Reshaping a nanobody interface, mutant by mutant

The target is a Type I restriction enzyme R protein N-terminal domain-containing protein from Nodularia spumigena. Its site combines strands, neighboring loops and a few helical residues.

Target sequence: MEAIKLPIRHNEVDIIATDKHGEIILIVEAKAQKLQTKSSAISQLKSYLNTLEANSAFAMLADLQEIGIFKVNDENEFKKILSLKTVDVLKYYDAEFPVKKIFDLYFITLLEAWLRDLAYHWKSVKPPASEELATIGLLDMIKEGDTYSQNDYDK

Starting nanobody: QVQLQESGGGLVQAGGSLRLSCAASGSTSSIKSMGWYRQAPGKEREFVAGILTVGFLTYADSVKGRFTISRDNDTVYLQMNSLKPEDTAVYYCAADKGYRIRRAGLVDYWGQGTQVTVSS

The predicted pose of the binder on its target:
Amino acid sequence: MEAIKLPIRHNEVDIIATDKHGEIILIVEAKAQKLQTKSSAISQLKSYLNTLEANSAFAMLADLQEIGIFKVNDENEFKKILSLKTVDVLKYYDAEFPVKKIFDLYFITLLEAWLRDLAYHWKSVKPPASEELATIGLLDMIKEGDTYSQNDYDK
Amino acid sequence: QVQLQESGGGLVQAGGSLRLSCAASGSTSSIKSMGWYRQAPGKEREFVAGILTVGFLTYADSVKGRFTISRDNDTVYLQMNSLKPEDTAVYYCAADKGYRIRRAGLVDYWGQGTQVTVSS
């Protein structure tokens, strides 16, 4: 009897998004803190894109201060191509975001809410940063896509 | 080819729990995602929960906090708690060779289904 062989992997990022065709278009690492240095986390994101065989996808490093979006360019350099203020995005999904204590699980939940609003418009016609994401070519890829995380919304 | 066999369906009172199992067999090394769909009479088949082999989970909004998907080797489970009459449906296991488990039209393999009935 041949058993199914599903690889057992630890998630090195918190969220993966796919386009409407099921291709990975975005990976997200979320830290519910104000990161002092980001170089290690950025390097790990690039490495994880390689692991997923998704080097054409976008990568996002989100902390409580900044949402940074990165992509490998034509010269194989992993560059930040967009920087957003986290509060300007997430206060739309929780008006108390700027004043409450935020833990990793809840931070991931808010980021998922935003990404799904970009994909399906469950809350808004024009979610935060829609124009910026369109300019870098990410918005059209997110539209009608799916999100996956290792964390459920409420723990 | 991959075959999926569901089990664990049945009749339960509202507020109760059921645990569905899906055993996969055959050429399973190519599977990258698995999950559960459901179909109530007269309705379209809808996504319930999914798990990627890279360890990620996803849920339909209607079941978040009540249902939990998990995996043990070749078997995927759906723990269904706080069941409501609206959860009554045939539940189908699904498996895909890519990360497309939320897209019913792109899913590669389907089980035959198991009935879940929640009485009020």
């Amino acid at each position: 009897m041949e058993a199914i062989k599903l690889p057992i992997r630890h998630n090195e990022v918190d969220i993966i998004a796919t386009d409407k065709h099921g291709e990975i278009i975005l990976i997200v690492e979320a830290k519910a803190q104000k990161l002092q240095t980001k170089s290690s986390a950025i390097s790990q994101l690039k490495s994880y894109l390689n692991t997923l065989e998704a080097n054409s996808a976008f990568a996002m490093l989100a902390d409580l201060q900044e949402i940074g979006i990165f992509k490998v360019n034509d010269e194989n350099e992993f560059k930040k191509i967009l920087s957003l203020k986290t509060v300007d995005v997430l206060k739309y999904y929780d008006a108390e975001f700027p004043v409450k204590k935020i833990f990793d699980l809840y931070f991931i939940t808010l980021l998922e809410a935003w990404l799904r609003d970009l994909a399906y418009h469950w809350k808004s016609v024009k979610p935060p940063a829609s124009e910026e994401l369109a300019t870098i070519g990410l918005l059209d890829m997110i539209k009608e896509g799916d999100t996956y995380s290792q964390n459920d919304y409420d723990k | 080819q991959v075959q999926l066999q569901e089990s664990g369906g049945g009749l339960v009172q509202a507020g109760g729990s059921l645990r569905l199992s899906c055993a996969a067999s055959g050429s399973t090394s190519s599977i990258k995602s698995m999950g559960w769909y459901r179909q109530a009479p007269g309705k379209e088949r809808e996504f319930v929960a999914g798990i990627l082999t890279v360890g990620f989970l996803t849920y339909a909004d209607s079941v978040k906090g009540r249902f939990t998907i998990s995996r043990d080797n070749d078997t995927v489970y759906l723990q269904m708690n706080s069941l409501k009459p609206e959860d009554t449906a045939v539940y189908y296991c699904a498996a895909d060779k890519g990360y497309r488990i939320r897209r019913a039209g792109l899913v590669d393999y389907w089980g035959q289904g198991t009935q879940v009935t929640v009485s009020s």

Numbering runs sequentially along each chain, without an antibody scheme. All structures and outcomes here are computed predictions, not measurements. Each mutant is built on and compared with the incumbent, the best design so far, and its replacements carry forward only if it takes over.

Is L52→Y/G55→H a neutral change as far as binding goes? Result: No, it is predicted to be detrimental. In the binder's CDR2, L52 rests against target Y148, while G55 grazes target N11 and Q150. The mutant cannot be placed reliably. Larger side chains may crowd this region, but neither can be blamed alone.

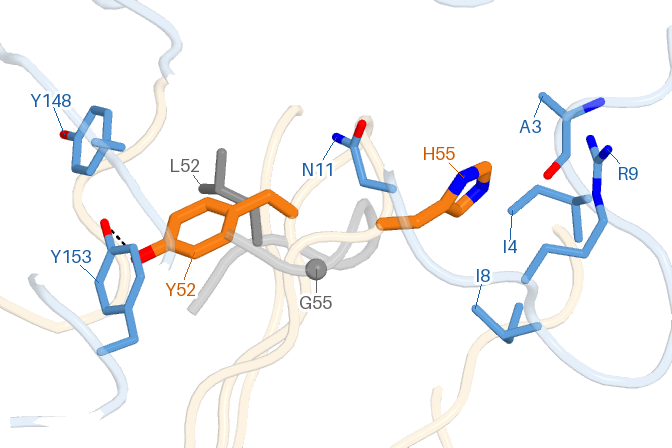
Binder L52→Y/G55→H, with old side chains gray, new ones orange, and target residues, including N11 and Y148, blue. These views use one predicted model apiece and draw its polar contacts as dashes; a bond that most other predictions lack is treated as absent in the text.

Does I31→N lose or gain affinity relative to the incumbent? Result: Neither, as predicted affinity is about the same. Neither residue at this CDR1 position makes a lasting target contact, which probably explains the indifference. I31 stays.

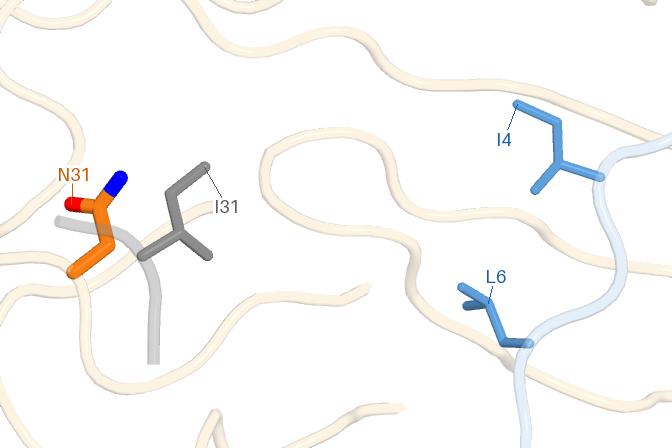
Binder I31→N with target I4 and L6.

What's the binding verdict on G55→D/G98→R? Result: Favorable, with far stronger predicted binding, and this mutant becomes the incumbent. Binder D55 now lies against target H10. In CDR3, where G98 has no stable contact, R98 hydrogen-bonds to the backbone of target H21, touches G22 and forms a salt bridge with E23. A long, positive side chain plausibly suits this loop's acidic residue and available backbone.

The binder also shifts: its Y99 gains a backbone-to-backbone hydrogen bond with target G22, while its R100 and R102 ease away from target G22 and Y148, respectively. The credit belongs to the replacements as a pair.

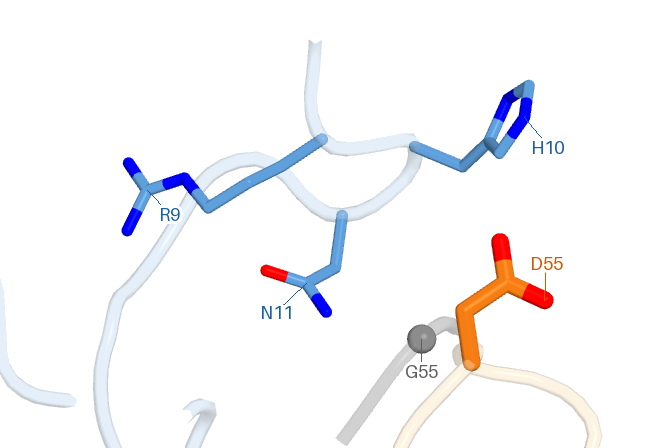
Binder G55→D with target R9, H10 and N11.

Suppose the binder carries L52→Q. Does it become a poorer binder? Result: Yes, a far poorer one in the prediction. Leucine contacts the ring of target Y148, whereas glutamine leaves the binder's placement uncertain. A polar amide probably substitutes badly in this hydrophobic contact.

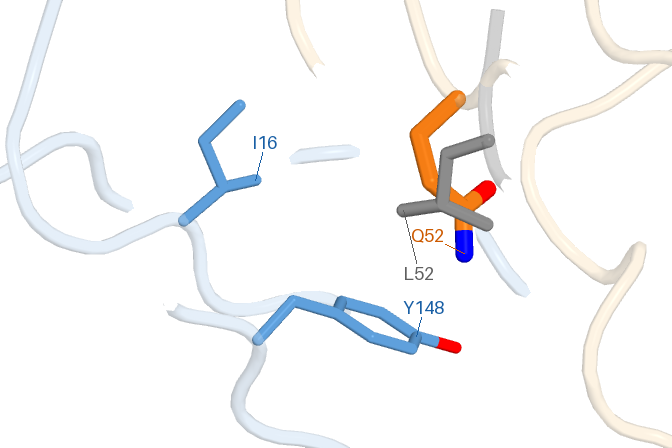
Binder L52→Q with target I16 and Y148.

Does binding rise after Y99→F? Result: No, predicted binding falls sharply. Binder Y99 leans on target I24 and bonds to G22 through its backbone; with phenylalanine, no dependable arrangement emerges. Only the hydroxyl is removed, so these contacts do not explain the loss.

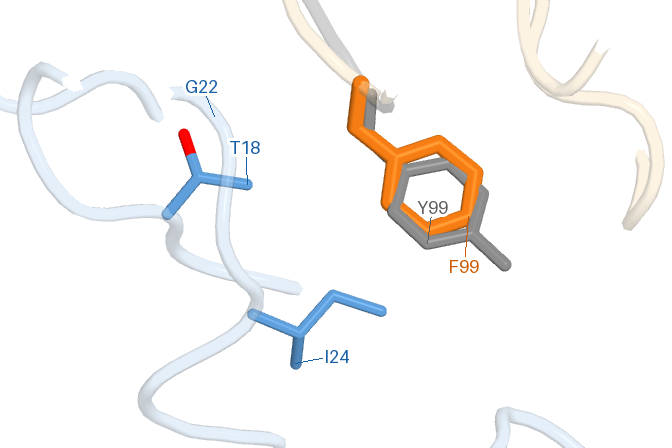
Binder Y99→F with target T18, G22 and I24.

If the binder carries L57→R/R100→Y, does its binding get stronger? Result: No, it is expected to weaken greatly. Binder L57 only brushes target S149, as binder R100 does target H21 and G22, yet the mutant has no trustworthy placement. Such light contacts reveal neither the cause nor which replacement is responsible.

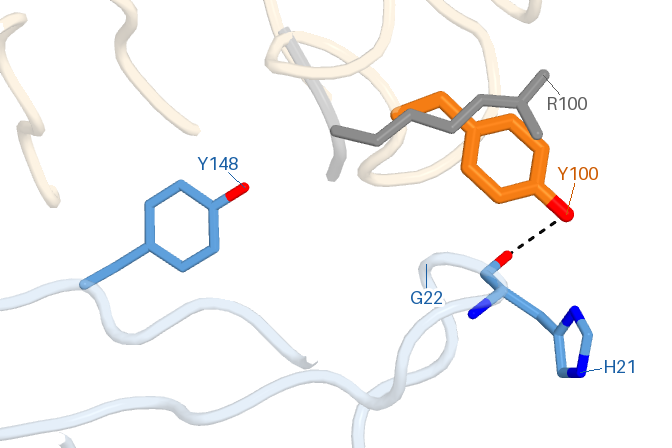
Binder R100→Y with target H21, G22 and Y148.

Is R98→K neutral for binding? Result: No, it is modelled as detrimental. Lysine keeps the salt bridge with target E23 and the contact with G22, but loses the hydrogen bond to the H21 backbone. Charge alone seems insufficient: arginine's broad guanidinium group can offer hydrogen bonds across a wider span.

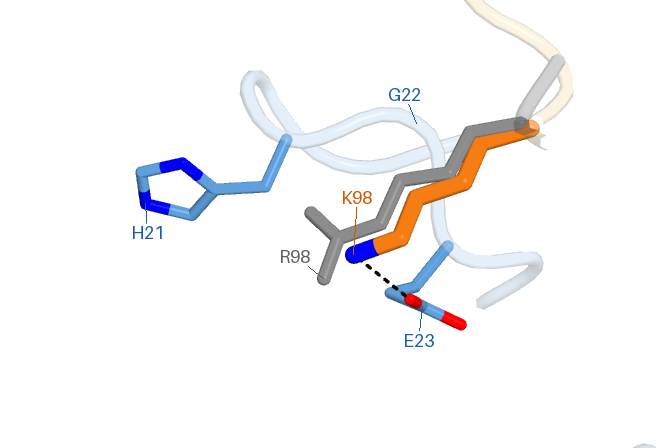
Binder R98→K with target H21, G22 and E23.

Can you tell whether R103→P loses or gains affinity? Result: It loses a great deal of predicted affinity. In CDR3, R103 lies along target K20, hydrogen-bonds to the E144 backbone and pairs its charge with D146. The mutant cannot be positioned with confidence. Proline offers neither polar interaction and may also distort the loop.

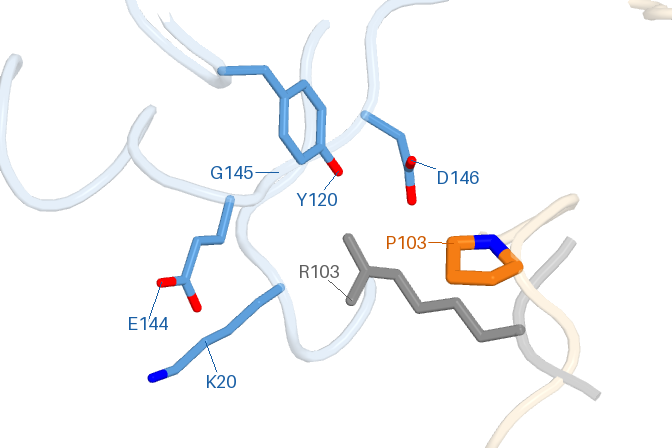
Binder R103→P, laid onto the earlier design's pose, with target K20, E144 and D146.

What's the verdict on V54→I/Y99→F? Result: Unfavorable, with weaker computed binding. Binder I54 touches target L52 just as valine does. In a shifted pose, binder F99 still meets target I24, but its backbone bonds to Y148 instead of G22. Binder R98 slips off target G22, and binder K64 nears the like charge of target R116. The loss is smaller than with Y99→F alone, so isoleucine may partly compensate.

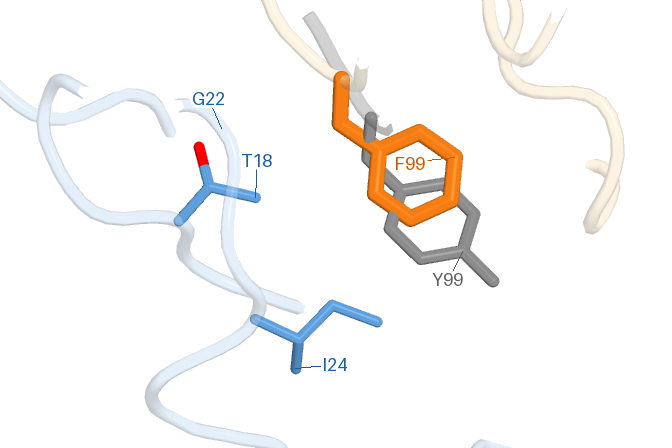
Binder Y99→F with target T18, G22 and I24.

Suppose D55→S/L57→G is present. Is this a poorer binder? Result: Yes, it is predicted to be much poorer. The incumbent's D55 meets target H10 and its L57 skims target S149; the mutant's position is unresolved. Serine may give up the histidine contact, or glycine may loosen CDR2, but the effects cannot be separated.

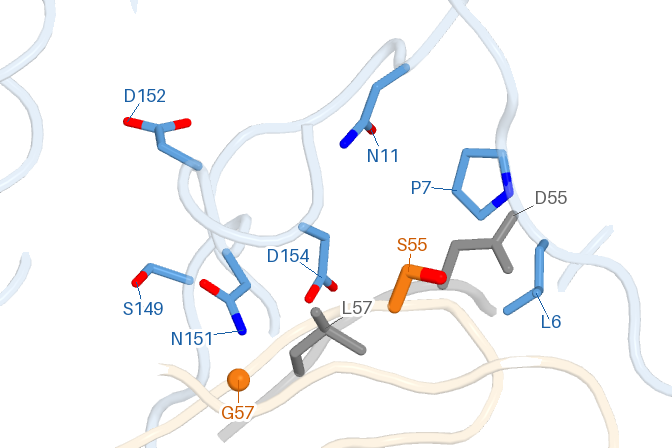
Binder D55→S/L57→G with target residues including N11, S149 and D152.

Does binding rise after T58→V? Result: Yes, predicted binding rises, making this mutant the incumbent. Both side chains sit against target Y148, but valine has a methyl in place of the hydroxyl, probably a better match for the ring. As the pose adjusts, binder L52 reaches target I16, and framework K64 meets target N151 and hydrogen-bonds to its backbone. Binder V54 and R103 let go of target L52 and K20, respectively.

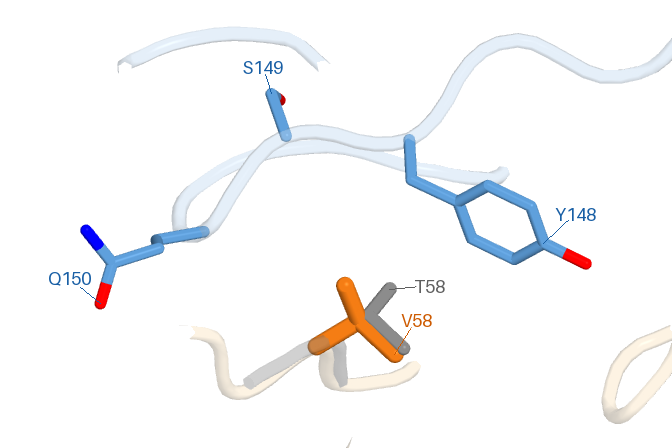
Binder T58→V, the old binder laid onto the new pose, with target Y148, S149 and Q150.

With L57→T/Y99→F, does binding get stronger? Result: No, modelled binding weakens greatly. Binder L57 lightly touches target S149 and Q150, whereas T57 makes a backbone hydrogen bond to Q150. Binder F99 retains tyrosine's contacts with target G22, I24 and Y148. The contacts leave the loss unexplained, though it echoes the earlier phenylalanine mutants.

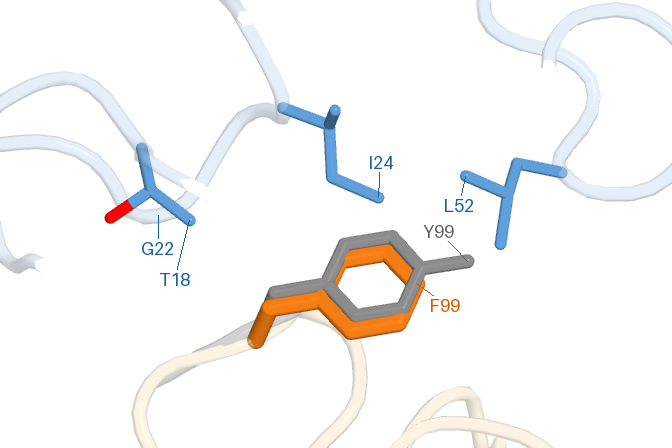
Binder Y99→F with target T18, G22, I24 and L52.

Is I101→V a neutral change? Result: No, it is predicted to harm binding. In CDR3, I101 scarcely reaches target Y148, while V101 settles against it and adds a backbone hydrogen bond. However, binder R102 now approaches target R116, and repulsion between these positive charges may outweigh the gain.

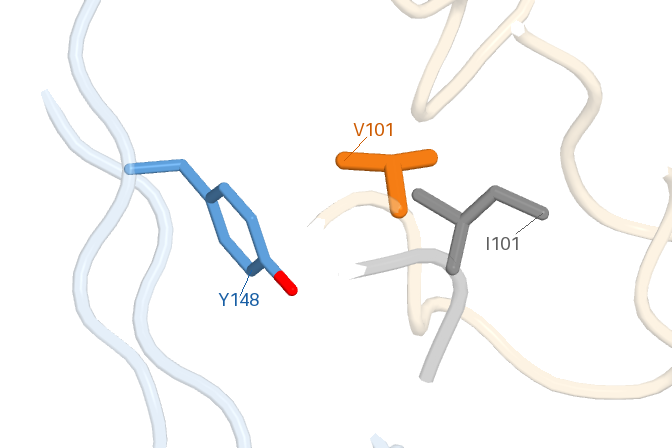
Binder I101→V with target Y148.

Does I101→T lose or gain affinity? Result: It loses predicted affinity. Threonine also gains a backbone hydrogen bond to target Y148, but the pose moves, binder Y99 loses its own bond to that residue, and binder K64 leaves target N151. Since both smaller side chains fare worse, isoleucine's bulk may help shape CDR3.

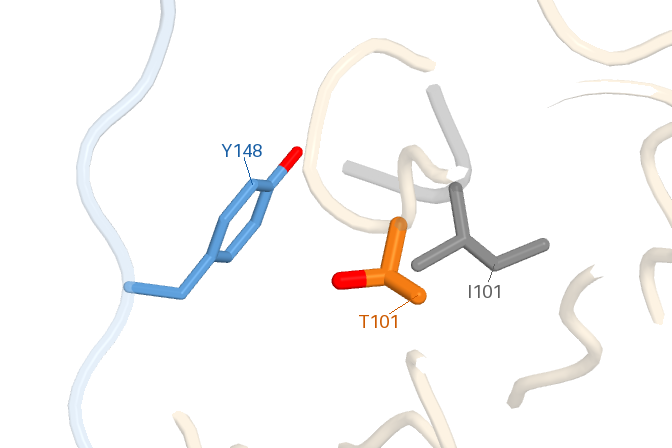
Binder I101→T with target Y148.

What's the binding verdict on L57→T/I101→V? Result: Unfavorable, with far weaker predicted binding. Binder T57 only grazes target S149, and binder V101 again engages target Y148. Meanwhile binder L52 loses target I16, and binder K64 loses target N151. The drop exceeds that of I101→V alone, suggesting that L57→T adds its own cost here.

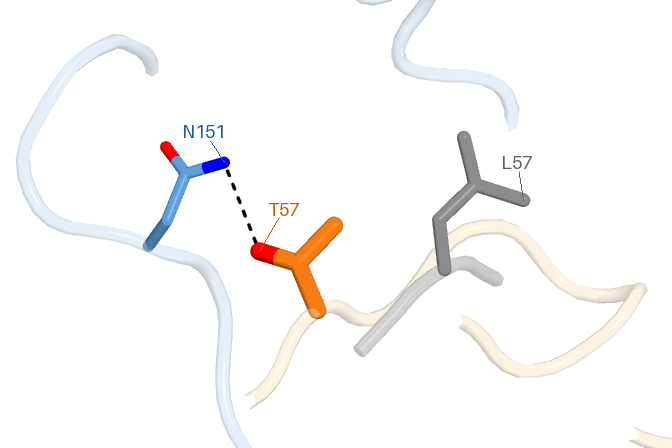
Binder L57→T with target N151.

The best design overall carries G55→D/T58→V/G98→R. It is predicted to bind far better than the start, with moderate confidence in the modelled interface.

Final nanobody: QVQLQESGGGLVQAGGSLRLSCAASGSTSSIKSMGWYRQAPGKEREFVAGILTVDFLVYADSVKGRFTISRDNDTVYLQMNSLKPEDTAVYYCAADKRYRIRRAGLVDYWGQGTQVTVSS

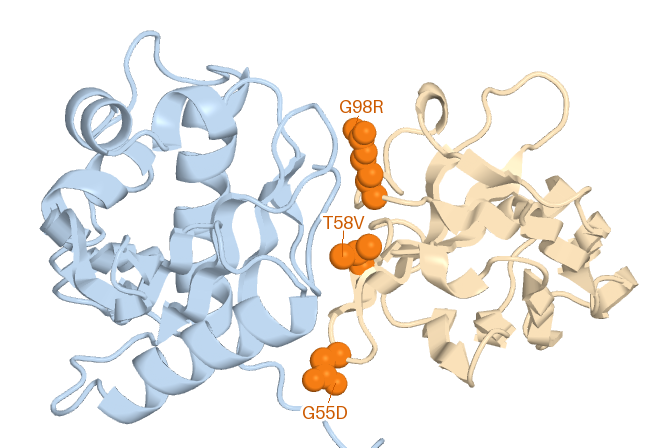
The final complex, target pale blue and binder pale orange, with side chains that differ from the start as orange spheres.

So what does this target want? The predictions favor a hydrophobic CDR2 face around target Y148 and I16: binder L52, V58 and the aromatic F56, which is never varied here. In CDR3, they favor arginine at 98 for target E23 and the H21 backbone, tyrosine at 99 against target I24, and arginine at 103 for target D146. Binder D55 belongs to a favorable pair, but its separate value is unknown.

On the binder, the predictions argue against glutamine at 52, proline at 103, and even the conservative lysine at 98 or phenylalanine at 99. They also favor keeping the bulky, nonpolar L57 and I101, although both make little contact with the target.